# Tuning an antibody against the IFD-1 LTD domain

The starting design is an antibody Fv that sits across a loop-rich face of the LTD domain of IFD-1, an intermediate filament protein from Caenorhabditis elegans. All structures and binding effects here are model predictions, and experiments might show something different.

Target sequence: NTQQFRSYGKGDVKIIEHKDESIVIENSNSYKSKDLSNWKINHYVNGALTGTFILPVATHIHPHEKISIHSLKSPNLMDDIVATQIYSFDFSKNTKTVLLDDVDDEVGWYAHVSYSH

Starting design: VH: QVQLVESGGGVVRPGRSLRLSCAASGFTYRVLGENWVRQAPGKGLEWVAYILYDDDRKYYRDSVKGRFTISRDDSKNTLYLQMNSLRTEDTAVYYCARYVRSVSAGRREADEEVVWGLGTTVTVSS VL: DIVMTQSPLSLSVTPGEPASISCRSSQSDDDDDGTLVLDWYLQKPGHSPQLLIYLISNRASGVPDRFSGSGSGTEYTLKISRVEAEDVGVYYCMQEFDGQQTFGQGTKLEIK

A model of the two together, with the target as the first chain:
């Protein structure tokens, strides 16, 4: 049972982590915030789109900030953003989570591949 | 409604240490980071230290590096500033400030605010 | 080193008249990708500071719409369209850069 994580990002804002029913997005820029209004998260399980979450208007990610986004299955309404249209970030299967900007251009992705031996 | 209350200030001689505490009470939204900001008598605001809430990254103004340590205890919802080797120029009112984000789930709109404490006075004199 | 220079350092304004406070950053921003972390705070007499504007132009919750922020490059402005008696206090701009935060010197606003 071997797990492989791969990721891609073409800017300062990237998905850096995928763990227990959440993903973490980071802004690596040291002095500028990015406006994530209406950016989108698409979650794929075994190649099939299972949900799309649209980030709230006026969501800003500040320098070095990490934003955790939780699935509906394991919400944390007090501390983090809940992706109400994504039931589960299913860590047990082959998954890919894609970050899109407000005009649907791909910004990056994070993939989990589970290998049986 | 979040309230921040600082404590631990006092009058000390140069070279001594103090530990400031900032206790948070009440309901809060997403905490992004926490600051100590000071204000010398009759002077403007001066940033001292910053700690990111979900990361152990800590930042300090140059004049306090090596002398001051910011830290937090999440189980007590309390921010700390350990101040060692105090100097007369450290004399100020010290405020803690908490940067927060709130998200309206149904409306899909985020908002930001900074919550400030009431301040605690540190006087360093011989 | 970032230096934030405010002008004027003091204002005396008749109620109902506009006010404008500027803040110059020693660090230029000529990249369109993202928004500089530049905020405005008000400290009323005898009180802790309060956030007015964040990220150049976003009003904080509960801040009246007579307050507005703008700017780019090295020059940033806070405007009050109609000054009221409750607006008295010291206004600060603040910029975050590379983990450091720098406040301007403050601008004292007084009535009349």
């Amino acid at each position: 049972n071997t797990q492989q994580f791969r990721s891609y990002g073409k800017g300062d804002v990237k998905i850096i982590e995928h763990k227990d029913e959440s993903i973490v997005i980071e802004n690596s820029n040291s002095y500028k915030s990015k406006d994530l209004s209406n950016w989108k998260i698409n979650h794929y399980v075994n190649g099939a789109l299972t949900g799309t979450f649209i980030l709230p208007v006026a969501t800003h990610i500040h320098p070095h900030e990490k934003i955790s986004i939780h699935s509906l299955k394991s919400p944390n309404l007090m501390d983090d953003i809940v992706a109400t249209q994504i039931y589960s970030f299913d860590f047990s299967k082959n998954t890919k989570t894609v970050l899109l900007d407000d005009v649907d251009d791909e910004v990056g992705w994070y993939a989990h591949v589970s290998y049986s031996h | 409604q979040v309230q921040l209350v600082e404590s631990g200030g006092g009058v000390v001689r140069p070279g001594r240490s103090l530990r400031l505490s900032c206790a948070a009470s009440g309901f809060t939204y997403r905490v992004l980071g926490e600051n100590w900001v000071r204000q010398a008598p009759g002077k403007g605001l001066e940033w001292v230290a910053y700690i990111l809430y979900d990361d152990d990254r800590k930042y300090y103004r140059d004049s306090v590096k090596g002398r001051f340590t910011i830290s937090r205890d999440d189980s007590k919802n309390t921010l700390y500033l350990q101040m060692n080797s105090l100097r007369t120029e450290d004399t100020a009112v010290y405020y803690c400030a908490r940067y927060v984000r709130s998200v309206s789930a149904g409306r899909r709109e985020a908002d930001e605010e900074v919550v400030w404490g009431l301040g605690t006075t540190v006087t360093v004199s011989s | 080193d970032i230096v934030m220079t405010q002008s004027p350092l003091s204002l005396s304004v008749t109620p109902g008249e506009p006010a404008s406070i500027s803040c110059r950053s020693s660090q230029s921003d000529d990249d369109d990708d993202g928004t500089l972390v530049l905020d405005w705070y008000l400290q009323k007499p005898g009180h802790s500071p309060q956030l007015l504007i964040y990220l150049i132009s976003n009003r904080a919750s509960g801040v009246p719409d007579r307050f507005s922020g703008s700017g780019s490059g090295t020059e940033y402005t806070l405007k009050i369209s109609r000054v009221e008696a409750e607006d008295v206090g010291v206004y600060y701009c603040m910029q975050e850069f590379d983990g450091q935060q720098t406040f301007g010197q403050g601008t004292k606003l007084e009535i009349k």

Numbering is sequential along each chain. VH CDR-H3 pairs with the backbone of target Val57 and reaches His60, His62 and Glu65, while the other VH loops cover target His64 to Lys66, Asp79 and Asp80. VL lies mainly along target Ser30 to Lys34, offering aspartates to the lysines there.

## VH D56N/D111S

What happens when CDR-H2 and CDR-H3 each lose a negative charge? Predicted binding is greatly reduced, and the Fv cannot be placed reliably. Neither aspartate touches the target consistently, so the contacts do not explain the loss.

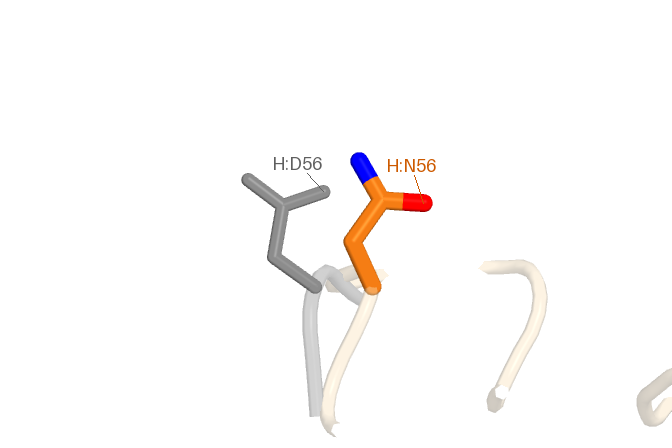
VH D56N, with the old binder laid onto the new pose, the old side chain gray and the new one orange; target residues, blue in close-ups, are too distant to appear. The close-ups each come from a single predicted structure, whose polar contacts are dashed; the text goes by what most predictions agree on, which may be fewer bonds.

## VH L52N/R101Y and VL F97I

How does the design fare with mutations in CDR-H2, CDR-H3 and CDR-L3? It scores far below the incumbent, still the starting design, and its pose is uncertain. VH Arg101 ordinarily forms a salt bridge with target Glu65 and a hydrogen bond to the His60 backbone. Tyrosine cannot supply that charge, a plausible cause, but VL Phe97 against target Tyr31 and VH Leu52 near target His64 are replaced too.

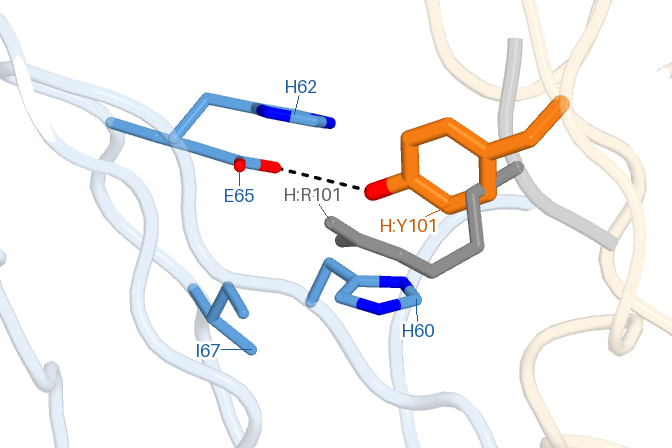
VH R101Y with target His60, His62, Glu65 and Ile67.

## VH L32N/R108V and VL T35D

What if a CDR-H3 arginine becomes valine while both CDR1 loops change? Predicted binding is essentially unchanged. VH Val108 gives up arginine's hydrogen bonds to target Asn38, Ile54 and Leu55 but keeps the backbone pairing with Val57. VL Asp35 likewise stays paired with target Ser33, and VH Asn32 still meets target Glu65. Backbone bonds can survive a side-chain swap, which may explain the tolerance.

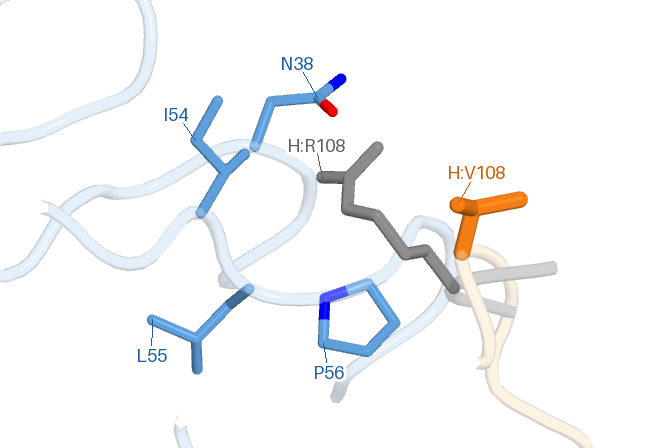
VH R108V with target Asn38, Ile54, Leu55 and Pro56.

## VH R30D and VL D32T

What comes of reversing a charge in CDR-H1 and removing one in CDR-L1? The design scores far below the incumbent, with no dependable placement. VH Arg30 normally lies against target Asp79 and pairs with Asp80, so an aspartate there is probably repelled. VL Asp32 only grazes target Lys32, though its loss may contribute.

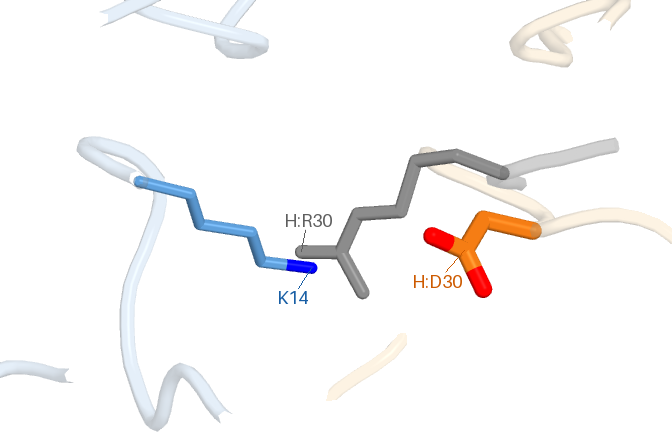
VH R30D with target Lys14, the old binder laid onto the new pose.

## VH R30Y/A110F

Do aromatic rings in CDR-H1 and CDR-H3 make a difference? Predicted binding stays about level. VH Tyr30 trades the salt bridge to target Asp80 for a hydrogen bond to Glu65, while VH Phe110 settles against target Pro56, Ala58, Thr59 and Ile81. Gains and losses may cancel, and the starting design remains the incumbent.

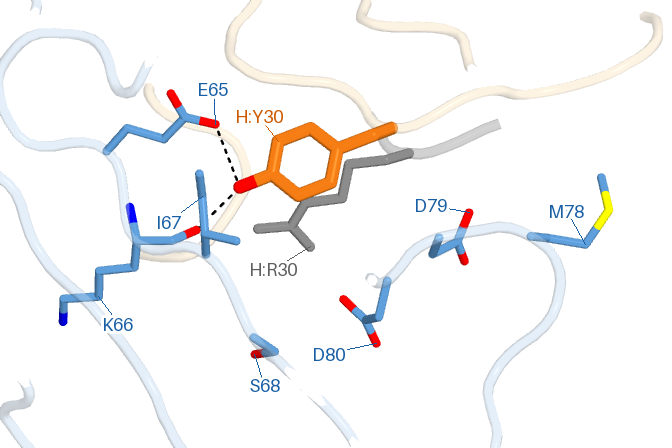
VH R30Y with target Glu65 to Ser68 and Met78 to Asp80.

## VH D54S and VL F97Y

What do hydroxyl groups do in CDR-H2 and CDR-L3? Predicted binding is improved, and both mutations are carried forward. Where VH Asp54 hardly reaches target Lys66, serine rests against it and hydrogen-bonds to its backbone. VL Tyr97 preserves the contact with target Tyr31. The small serine may fit this strand more closely, although the pair is tested together.

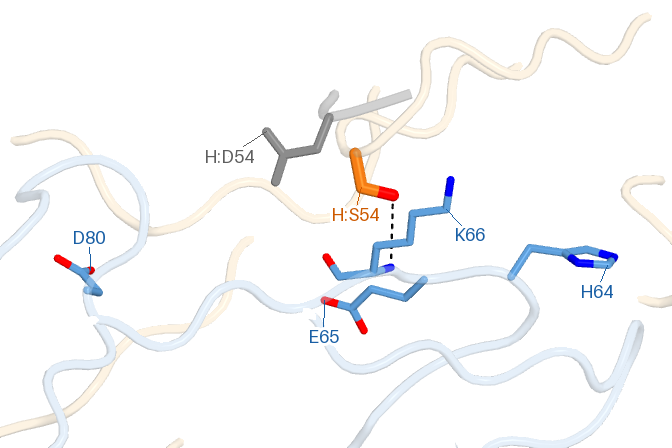
VH D54S with target His64, Glu65, Lys66 and Asp80.

## VH L32H and VL D29P/L55S

What if leucines in CDR-H1 and CDR-L2 turn polar and CDR-L1 takes a proline? Predicted binding is sharply reduced. VH His32 adds a hydrogen bond to target Glu65, but VL Pro29 loses the salt bridge to target Lys32. VL Ser55 holds target His60 while releasing Ser33 and His62, and VH Glu112 also leaves target His62. These losses probably outweigh the new bonds.

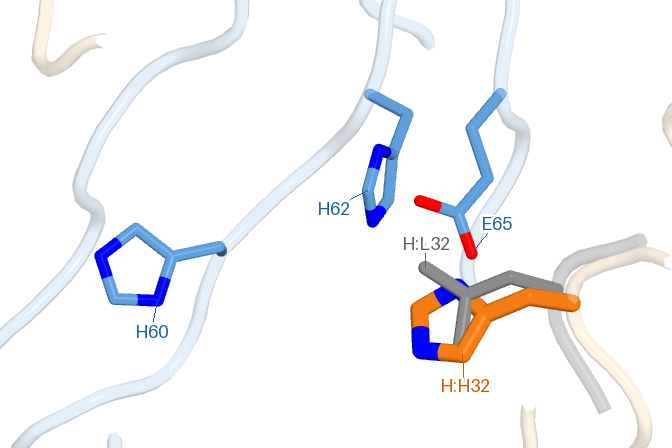
VH L32H with target His60, His62 and Glu65.

## VH R30S/Y99R

How does removing an arginine from CDR-H1 and adding one to CDR-H3 turn out? This design scores above the incumbent and replaces it. VH Ser30 hydrogen-bonds to target Asp80, in place of arginine's contacts with Lys66 and Ile67. VH Arg99 lies against target His62, which tyrosine only brushes, perhaps thanks to its flexible reach. Either mutation could be responsible.

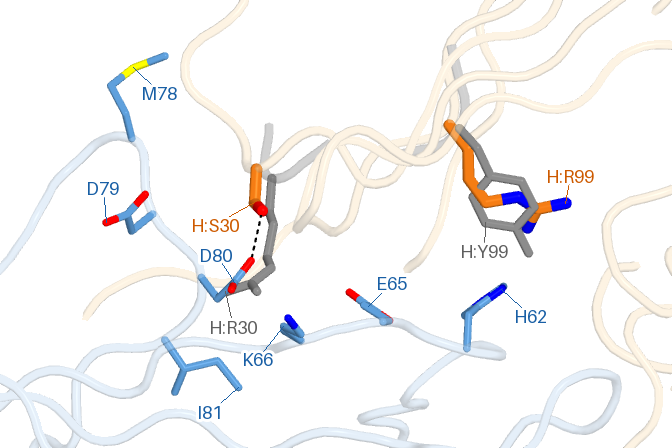
VH R30S/Y99R with target His62, Glu65, Lys66 and Met78 to Ile81.

## VH L32H/S54E/E112Y

What follows from a mutation in each VH loop? Predicted binding is reduced. VH Glu54 finds a salt bridge with target Lys19 but abandons Lys66. VH His32 and Tyr112 hydrogen-bond to target Glu65 and His60 respectively, yet both positions lose target His62. The new polar contacts seem insufficient compensation.

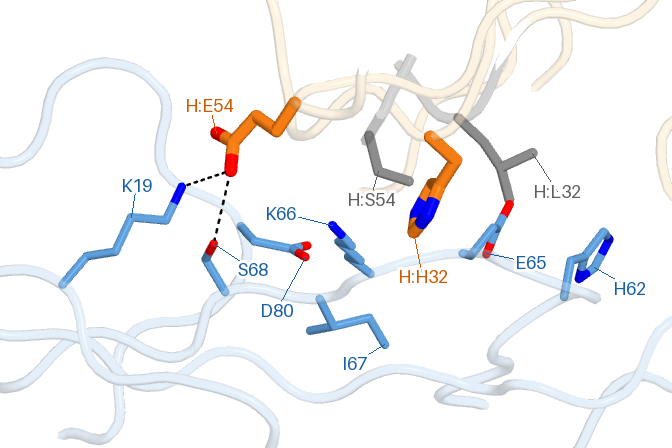
VH L32H/S54E with target Lys19, His62, Glu65 to Ser68 and Asp80.

## VH E109Q and VL Y97F

Do conservative swaps in both CDR3 loops matter? The design scores about the same as the incumbent and is not kept. VH Gln109 eases away from target Val57, while VL Phe97 meets target Tyr31 as tyrosine does, suggesting that the hydroxyl is dispensable.

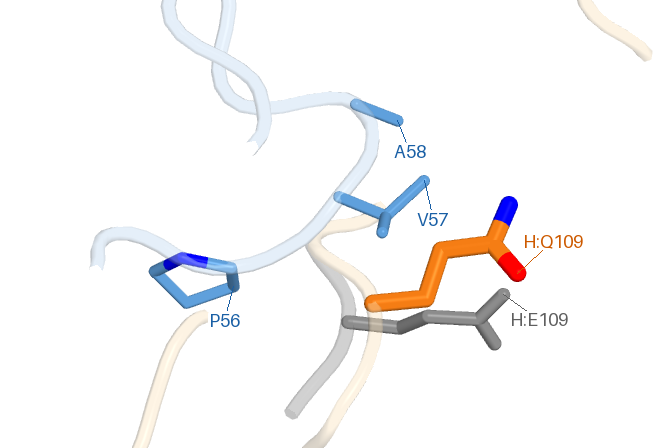
VH E109Q with target Pro56, Val57 and Ala58.

## VH R101L/R108E

What if two CDR-H3 arginines become leucine and glutamate? Predicted binding drops steeply, and no reliable pose emerges. In the incumbent, VH Arg101 bridges to target Glu65 and Asp80, whereas VH Arg108 uses only its backbone. Since position 108 accepts valine in an earlier design, losing Arg101 is the likelier cause, though the charge reversal may also hurt.

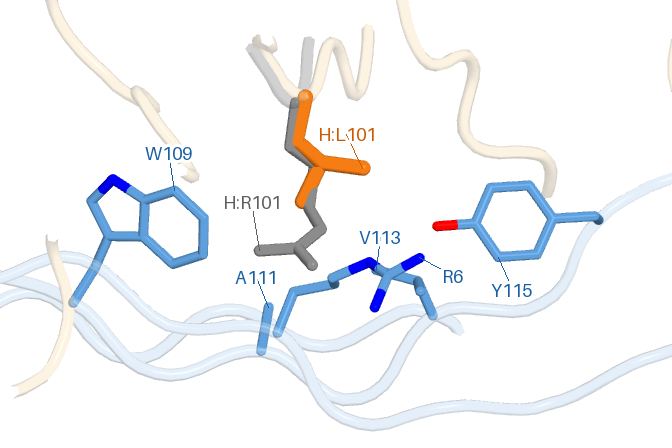
VH R101L with target Arg6, Trp109, Ala111, Val113 and Tyr115, the old binder laid onto the new pose.

## VH R57T and VL V37Y/D98N

How do a shorter CDR-H2 residue, a bulkier CDR-L1 residue and a CDR-L3 amide combine? The result scores far below the incumbent. VH Thr57 loses target His64. VL Tyr37 adds contacts with target Tyr31 and His62, but VH Leu32 loses its contacts and VH Ser54 its bond to target Lys66. The larger ring may be nudging VH out of place.

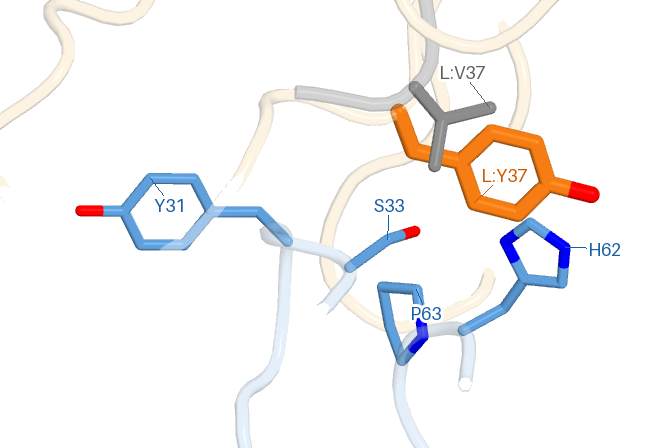
VL V37Y with target Tyr31, Ser33, His62 and Pro63.

## VH G106D/D111Q and VL Q101H

What is the effect of relocating a negative charge within CDR-H3 and putting histidine in CDR-L3? Predicted binding is improved, making this the new incumbent. None of these positions holds a steady target contact before or after. Elsewhere, VH Arg107 now touches target Val82, and VL Asp98 adds a hydrogen bond to target Ser30. An indirect effect on loop shape is possible.

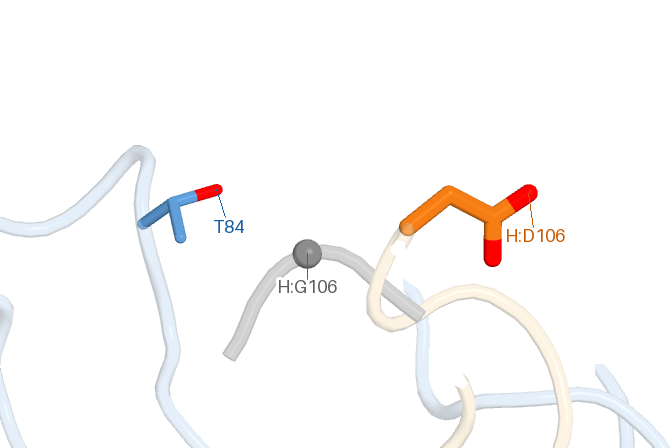
VH G106D with target Thr84.

## VH Y29W/R57S and VL L55Y

What about larger side chains in CDR-H1 and CDR-L2, with serine in CDR-H2? Predicted binding is roughly unchanged, so the incumbent stays. VH Trp29 loosens from target Asp79, and VH Ser57 loses target His64. VL Tyr55 hydrogen-bonds to target His62 as VH Glu112 lets go, possibly standing in for it.

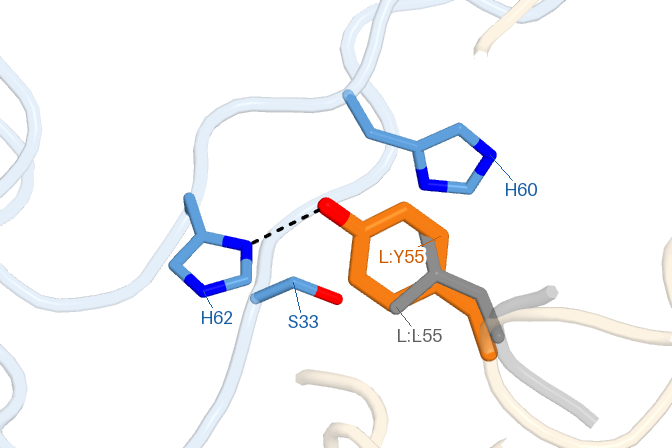
VL L55Y with target Ser33, His60 and His62.

## The final design and what the target favors

The best design carries VH R30S/D54S/Y99R/G106D/D111Q and VL F97Y/Q101H. It scores far above the start, with a confidently predicted interface.

Final design: VH: QVQLVESGGGVVRPGRSLRLSCAASGFTYSVLGENWVRQAPGKGLEWVAYILYSDDRKYYRDSVKGRFTISRDDSKNTLYLQMNSLRTEDTAVYYCARRVRSVSADRREAQEEVVWGLGTTVTVSS VL: DIVMTQSPLSLSVTPGEPASISCRSSQSDDDDDGTLVLDWYLQKPGHSPQLLIYLISNRASGVPDRFSGSGSGTEYTLKISRVEAEDVGVYYCMQEYDGQHTFGQGTKLEIK

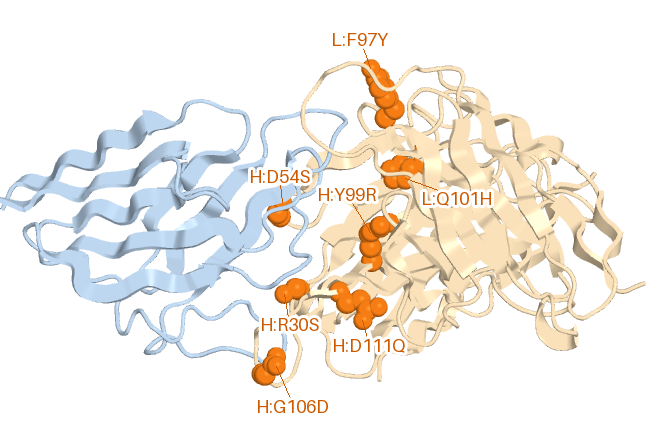
The final complex, with the target pale blue, the binder pale orange and side chains that differ from the start as orange spheres.

The predictions favor a binder that surrounds target His60 to Lys66. That means arginine at VH 101 facing target Glu65, a small hydrogen-bonding residue at VH 54 beside target Lys66, and partners for target His62, here VH Leu32, Arg99 and Glu112. In VL, the favored designs keep acidic residues near target Lys32 and Lys34 and an aromatic ring at position 97 against target Tyr31. VH 108, VH 110 and VL 35 bond through their backbones and allow some variety.

The changes to avoid, each inferred from combined mutations, are an acid at VH 30, removal of VH Arg101, a bulky ring at VL 37 and uncompensated loss of contact with target His62.